The starting design is a 66-residue helical minibinder that rests two of its helices against a mostly helical face of its target, the Fe-S metabolism associated protein SufE from Verrucomicrobiota.

Target sequence: MSLAEKQSTLVEEIMLIPDAYERLGHIVELGKNADGLSEDLRIDTFKIEGCMSQLWVVPEFKDGLCYFRSESDSAIVKGIASLLCTFYSEAKPEEILANDASFLGEVGITQHLSPNRRNGLSRIVESVQRFAESCLAGS

Starting design: MPLTRSQRLASSIADLVLKHYLRPGLIMSPEQAARMRRVLRRLQRAGDTARVREMMRMHREILANN

Modelled complex:
Amino acid sequence: MSLAEKQSTLVEEIMLIPDAYERLGHIVELGKNADGLSEDLRIDTFKIEGCMSQLWVVPEFKDGLCYFRSESDSAIVKGIASLLCTFYSEAKPEEILANDASFLGEVGITQHLSPNRRNGLSRIVESVQRFAESCLAGS
Amino acid sequence: MPLTRSQRLASSIADLVLKHYLRPGLIMSPEQAARMRRVLRRLQRAGDTARVREMMRMHREILANN
Repeated sequence: MSLAEKQSTLVEEIMLIPDAYERLGHIVELGKNADGLSEDLRIDTFKIEGCMSQLWVVPEFKDGLCYFRSESDSAIVKGIASLLCTFYSEAKPEEILANDASFLGEVGITQHLSPNRRNGLSRIVESVQRFAESCLAGS
Repeated sequence: MPLTRSQRLASSIADLVLKHYLRPGLIMSPEQAARMRRVLRRLQRAGDTARVREMMRMHREILANN
């Protein structure tokens, strides 16, 4: 399944919940059950700078595909990061570079975030896309 | 049968959709019913039979609550 097809399916699933404000609350709920990071991976190497919340994103490139795991001390950031990491995982670097996750605006999630949290979202996407660039340059 | 990470996310979304529509007075609109059918078709085309069964179960529970 291409990243574009994954996006279309994910949007349709999220939009089954008709209220945009409730959709954000449900994303927070998803983060409560998400896999996190072991303590040995919560290190500065993987820390996303420029966020008020503690946020780590661990990238991996394996067999031509990228994979991402995350952890945060903020429930909202943890939920969004988990969604984005799952979305971008198992995707080719080229596909990741072509998708800035603007679909979060389509489903109404970004419109209800504070400026600080929108900034954190941008930092996650930047980190993921920088990693994808490095996979193309150094593969 | 272990679920993939993407399947776990989708199952969690399905649980939240179910909780939403089990609330008193909530009825799935024709638009939302059409959306449910689109999701099922996409999953069937992808060959994800486990998720098709899960989404069909959720849909039946919503209808039985009406």

All structures and binding changes described here are predictions of a computational model rather than experimental observations.

Along the binder's first helix, Arg5 hydrogen bonds to target Thr86, Ser89 and the backbone of Phe68. Binder Leu9 lies against target Leu10 and Thr86, and binder Ser12, Ile13, Leu16, Val17 and Tyr21 continue the contact surface. The second helix covers target Met15 and Leu16, and its Arg35 and Arg38 form salt bridges with target Glu12. Every substitution below is in the binder, and each variant is built on and compared with the running best, initially this design.

The variant L16N/Q32L ranks far worse, and the model cannot place it reliably on the target. Binder Leu16 had covered target His26 and Leu30, a patch that the shorter, polar asparagine probably suits poorly. Binder Gln32 had donated a hydrogen bond to the backbone of target Met15, which a leucine side chain cannot do. Either loss could be responsible.

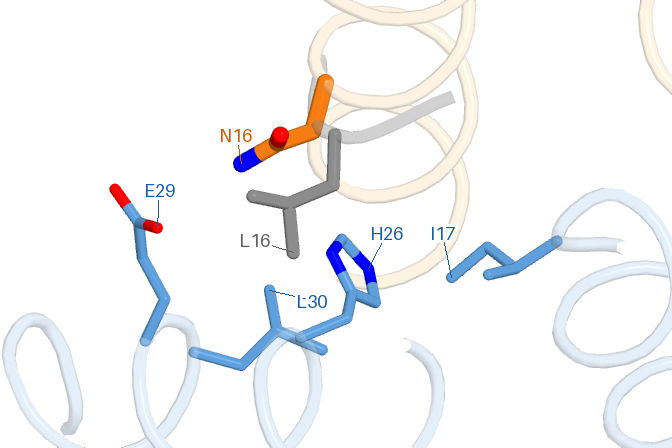
L16N beside target Ile17, His26, Glu29 and Leu30, with the old side chain in gray, the new one in orange and target residues in blue. Only one of the repeated predictions is pictured each time, with dashes for its possible hydrogen bonds; the discussion ignores those that don't recur across predictions.

With L9F/Y16 position changes in the first helix, written L9F/L16Y, predicted binding is greatly improved. Binder Phe9 keeps the contact with target Leu10 and trades Thr86 for Ile14, Leu30 and Leu83, suggesting that the ring fills a hydrophobic pocket more completely than leucine. Binder Tyr16 stays on target His26 and meets Ile17 in place of Leu30. Nearby, binder Ser12 gains a hydrogen bond to target His26, while binder Ala10 and Ile13 pick up target Glu13 and Leu16, respectively. The two substitutions cannot be credited separately, and both enter the running best.

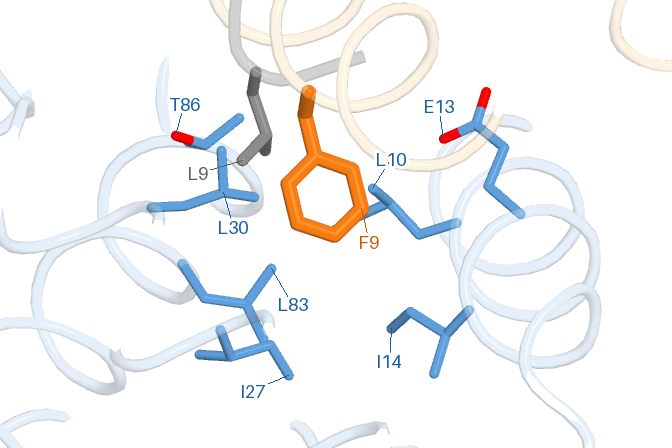
L9F among target Leu10, Ile14, Leu30, Leu83 and Thr86.

S6Q/Y16N/V17W/R38Y is expected to be a much weaker binder, and no dependable bound arrangement emerges. Binder Ser6 had only grazed the target, but the other substitutions remove the Tyr16 ring from target Ile17 and His26, put a bulky tryptophan where valine fitted against target Leu16 and Ile17, and give up the salt bridge to target Glu12. Lost packing, crowding and lost charge pairing may all contribute.

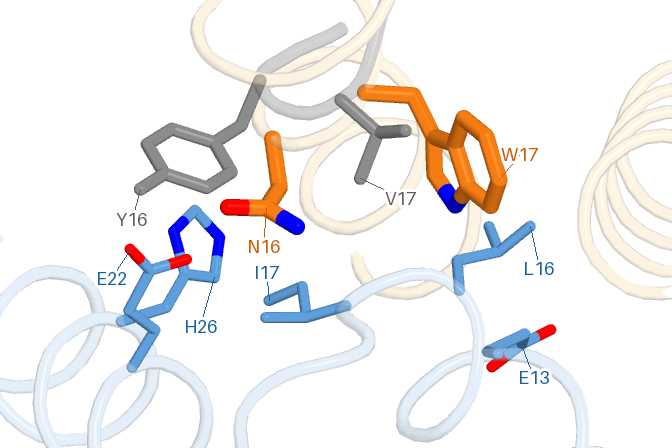
Y16N and V17W laid onto the earlier design's pose, near target Leu16, Ile17, Glu22 and His26.

By the model, F9E/R35Y is far less likely to bind. Its position on the target is uncertain, so only the former contacts offer clues. Glutamate would bring a charge into the hydrophobic pocket occupied by binder Phe9, which is usually costly. In the second helix, a rigid tyrosine may not reproduce the way the flexible Arg35 lies across target Glu12, Met15 and Leu16.

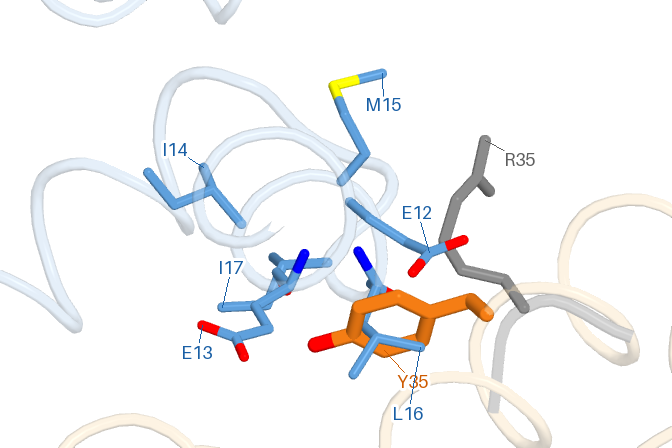
R35Y laid onto the earlier design's pose, with target Glu12 through Ile17.

F9Y/I13L/Y21F/R35V is far inferior by the score and has no well-defined binding mode. Tyrosine adds a hydroxyl to a ring surrounded by nonpolar target side chains, and leucine shifts the branching of binder Ile13, which had touched target Glu13, Leu16, Ile17 and His26. Valine lacks the reach of binder Arg35, whereas binder Tyr21 had little contact to lose. Even conservative substitutions may matter on a closely fitted surface, although none is isolated here.

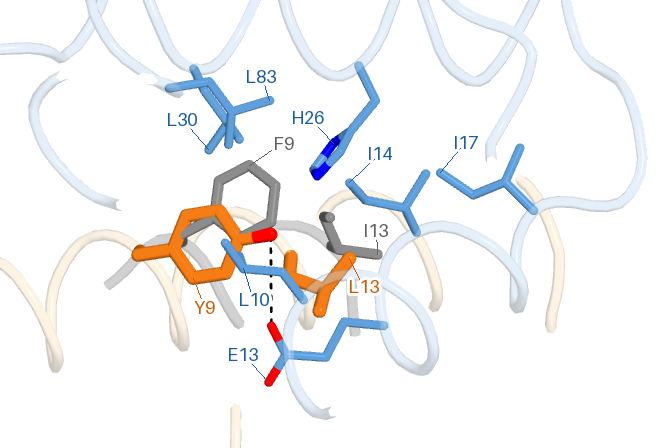
F9Y and I13L with target Leu10, Glu13, Ile14, Ile17, His26, Leu30 and Leu83.

H20R/P24R leaves predicted binding essentially unchanged. Neither original residue, toward the end of the first helix, had a lasting contact with the target. Binder Arg20 now forms a salt bridge with target Glu22, while Arg24 remains unengaged. Meanwhile binder Gln32 loses its hydrogen bonds to the backbone of target Met15 and Leu16, which may offset the gain. The running best stays as it is.

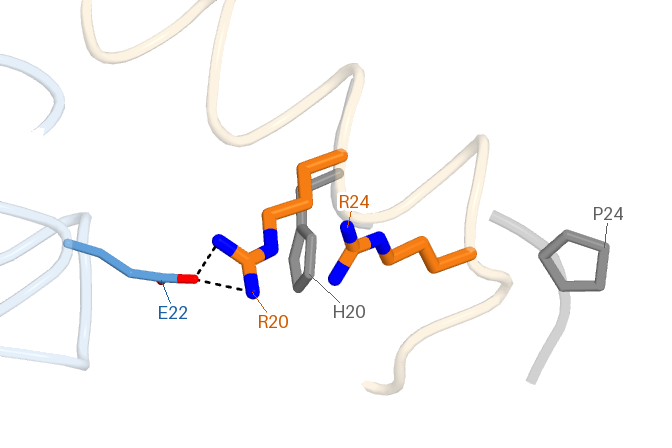
H20R and P24R shown with target Glu22.

For F9T/R42Y, predicted binding is sharply reduced, and the model does not settle on a complex. Threonine is probably too small and polar to replace binder Phe9 in its pocket. Binder Arg42 had rested on target Thr9 and paired with both Glu12 and Glu13, and a neutral tyrosine cannot supply those salt bridges.

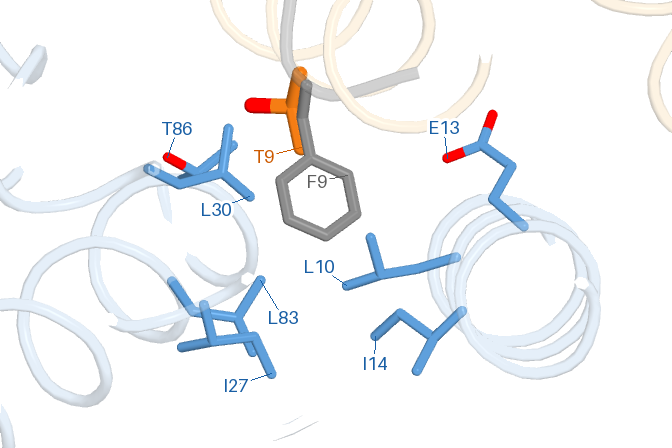
F9T among target Leu10, Ile14, Ile27, Leu30 and Leu83.

S12A/A14S ranks much worse. Binder Ala12 still touches target Leu30 but lacks the hydroxyl that bonded to target His26. Binder Ser14 loses the faint contact alanine had with target Leu16, and binder Tyr21 settles against target Pro18. The missing hydrogen bond is a plausible cause, though serine at position 14 also favors a helix less than alanine does.

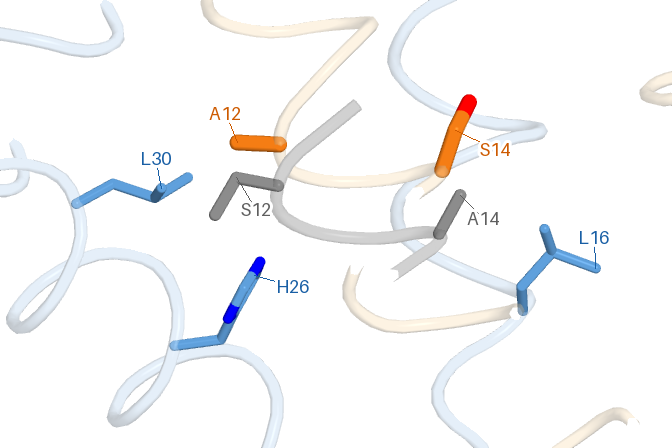
S12A and A14S near target Leu16, His26 and Leu30.

The pair F9Y/R42T is predicted to be a much weaker binder, with no trustworthy placement on the target. A hydroxyl is again added to the ring that occupied the nonpolar pocket, and the salt bridges from binder Arg42 to target Glu12 and Glu13 are again forfeited. Both variants carrying F9Y fare badly, which suggests a preference for phenylalanine, but each also alters another interface residue.

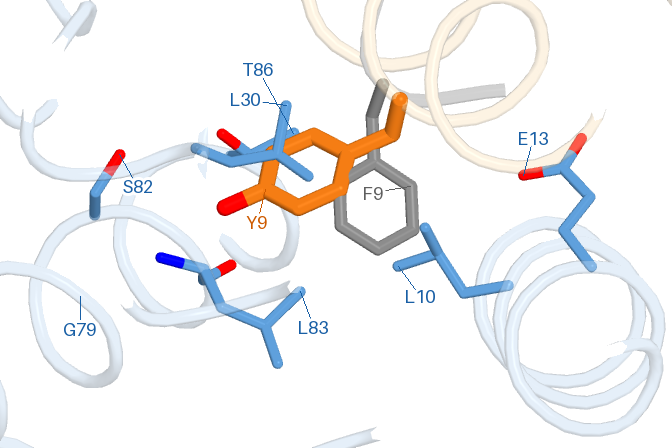
F9Y with target Leu10, Leu30, Gly79, Ser82, Leu83 and Thr86.

H20R/P24R/L26E/A50P is superior by the score and becomes the running best. Unlike histidine, binder Arg20 reaches target Pro18 and forms a salt bridge with Glu22, although binder Gln32 loses its bond to the backbone of target Met15. Because H20R/P24R alone made little difference, the improvement appears to need L26E in a loop, A50P in the third helix, or both. Neither position holds a contact with the target, so the contacts do not explain the gain.

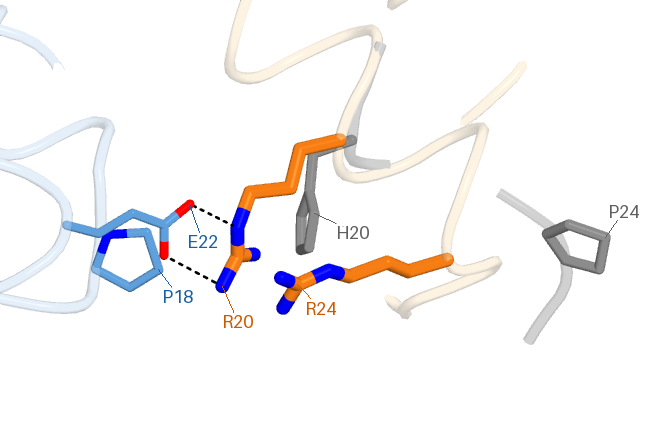
H20R and P24R shown with target Pro18 and Glu22.

R20N/R42E reduces predicted binding. Neither new side chain engages the target, so the salt bridge from binder position 20 to target Glu22 disappears along with those from position 42 to target Glu12 and Glu13. This acidic surface probably favors long, positive side chains, and it may repel the new glutamate.

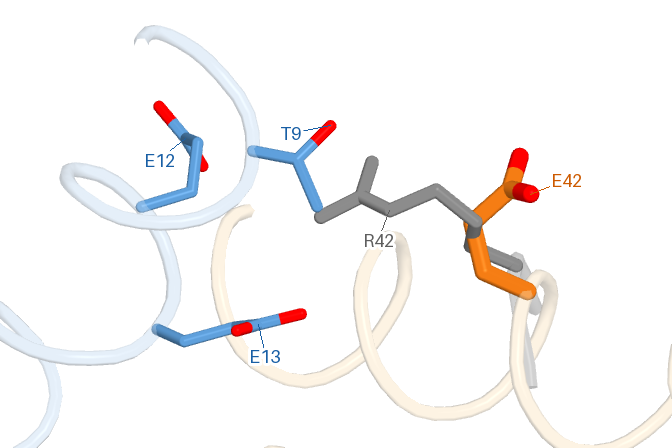
R42E opposite target Thr9, Glu12 and Glu13.

The model rates A10R/V39E as far less likely to bind. Binder Arg10 adds a contact with target Thr9 and a salt bridge with Glu13. However, binder Glu39 puts a negative charge beside that same Glu13, where valine had nestled among target Glu12, Glu13 and Leu16. Binder Phe9 also shifts from target Ile14 to Ile27, and binder Ser12 loses its hydrogen bond. Repulsion and a disturbed fit seem to outweigh the new ion pair.

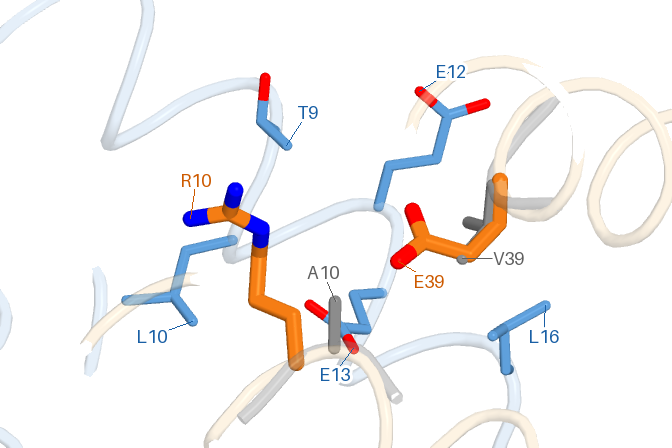
V39E and A10R with target Thr9, Leu10, Glu12, Glu13 and Leu16.

With M1N/S6A, predicted binding is about unchanged. The binder's first residue has no persistent target contact in either form, and position 6 goes from brushing target Lys6 and Thr86 to brushing Thr86 alone. Little at the interface changes, and the substitutions are not kept.

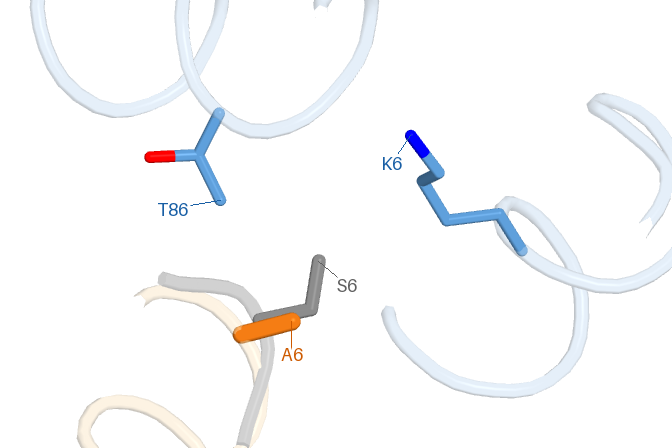
S6A near target Lys6 and Thr86.

S6R/Y16L/R20H/M56Y ranks far worse. Binder Arg6 makes new contacts, lying along target Lys6, Leu10 and Thr86, hydrogen bonding to Thr9 and pairing with Glu13. Against this, binder Leu16 retains target His26 but loses the tyrosine's contact with Ile17 and its hydrogen bond to Glu22, and binder His20 lets go of target Pro18 and Glu22. Binder position 56 stays off the interface. The losses around target Glu22 may dominate, and added contacts elsewhere do not guarantee a better prediction.

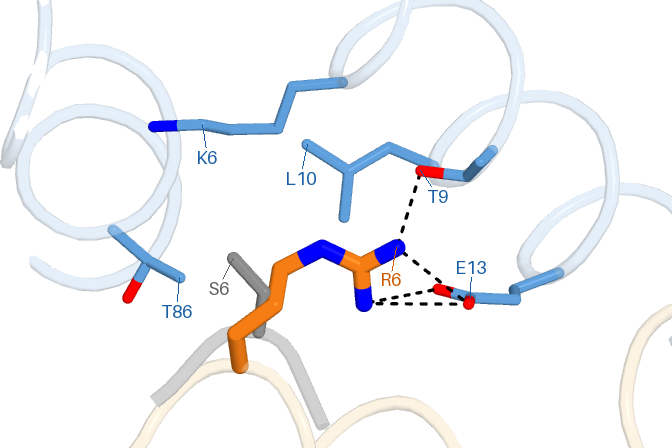
S6R with target Lys6, Thr9, Leu10, Glu13 and Thr86.

A14V/R38N improves predicted binding, and both substitutions are carried forward. Binder Val14, like alanine, only skims target Leu16. Binder Asn38 replaces the salt bridge to target Glu12 with a hydrogen bond, while binder Gln32 regains its bond to the backbone of target Met15 and rests against Leu16. The second helix may be seated more favorably, but this cannot be assigned to either substitution alone.

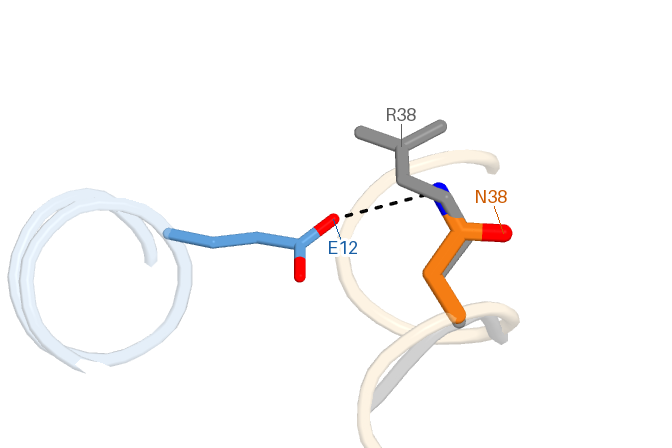
R38N beside target Glu12.

R5H/S12W/M36V/R42S is greatly inferior by the score. Binder His5 loses the arginine's hydrogen bonds to target Phe68 and Thr86, and binder Trp12 covers target His26 and Leu30 without the serine's hydrogen bond. In the second helix, Val36 scarcely reaches target Leu16, Ser42 makes none of the former salt bridges, and Gln32 and Arg35 also shed contacts. Loosening along both helices probably accounts for the result.

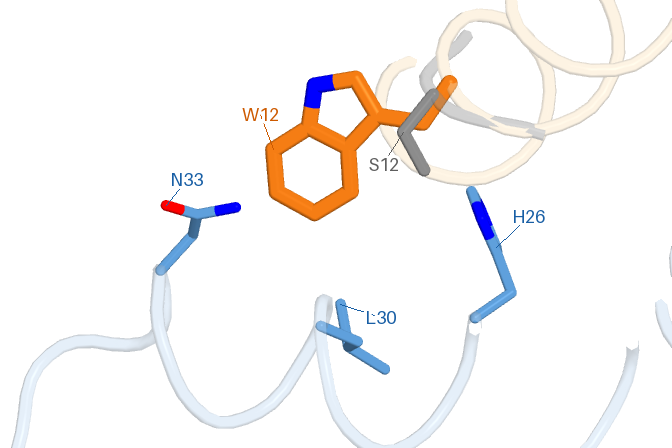
S12W near target His26, Leu30 and Asn33.

The best design overall carries L9F/A14V/L16Y/H20R/P24R/L26E/R38N/A50P. It ranks far better than the starting design, and its interface is predicted with confidence.

Final design: MPLTRSQRFASSIVDYVLKRYLRRGEIMSPEQAARMRNVLRRLQRAGDTPRVREMMRMHREILANN

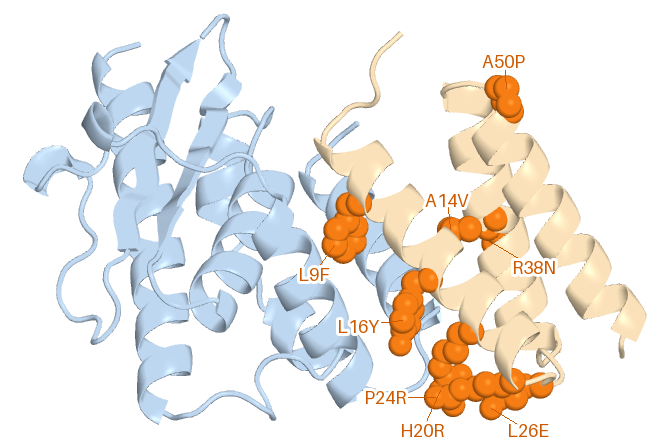
The whole final complex, with the target in pale blue, the binder in pale orange and side chains that differ from the start as orange spheres.

Because substitutions were always made in groups, the preferences at individual positions are inferences. On the binder's first helix, the predictions favor phenylalanine at position 9, in the pocket formed by target Leu10, Ile14, Leu30 and Leu83, together with tyrosine at position 16, which lies on target Ile17 and His26 and bonds to Glu22. They favor keeping a small hydrogen-bonding serine at position 12 opposite target His26, and the branched hydrophobic Ile13 and Val17 over target Leu16 and Ile17. Arginines flank this core, with binder Arg5 bonding to target Phe68 and Thr86 and binder Arg20 pairing with target Glu22.

On the binder's second helix, the favored designs retain Gln32 for the target's backbone, Arg35, Met36 and Val39 around target Leu16, and a positive Arg42 facing target Glu12 and Glu13, while a neutral hydrogen bond donor suffices at position 38. The predictions disfavor variants that put polar or charged groups at binder position 9, remove the ring at 16 or the hydroxyl at 12, replace Arg35 or Arg42, or set an acidic side chain at 39 or 42 against the target's glutamates.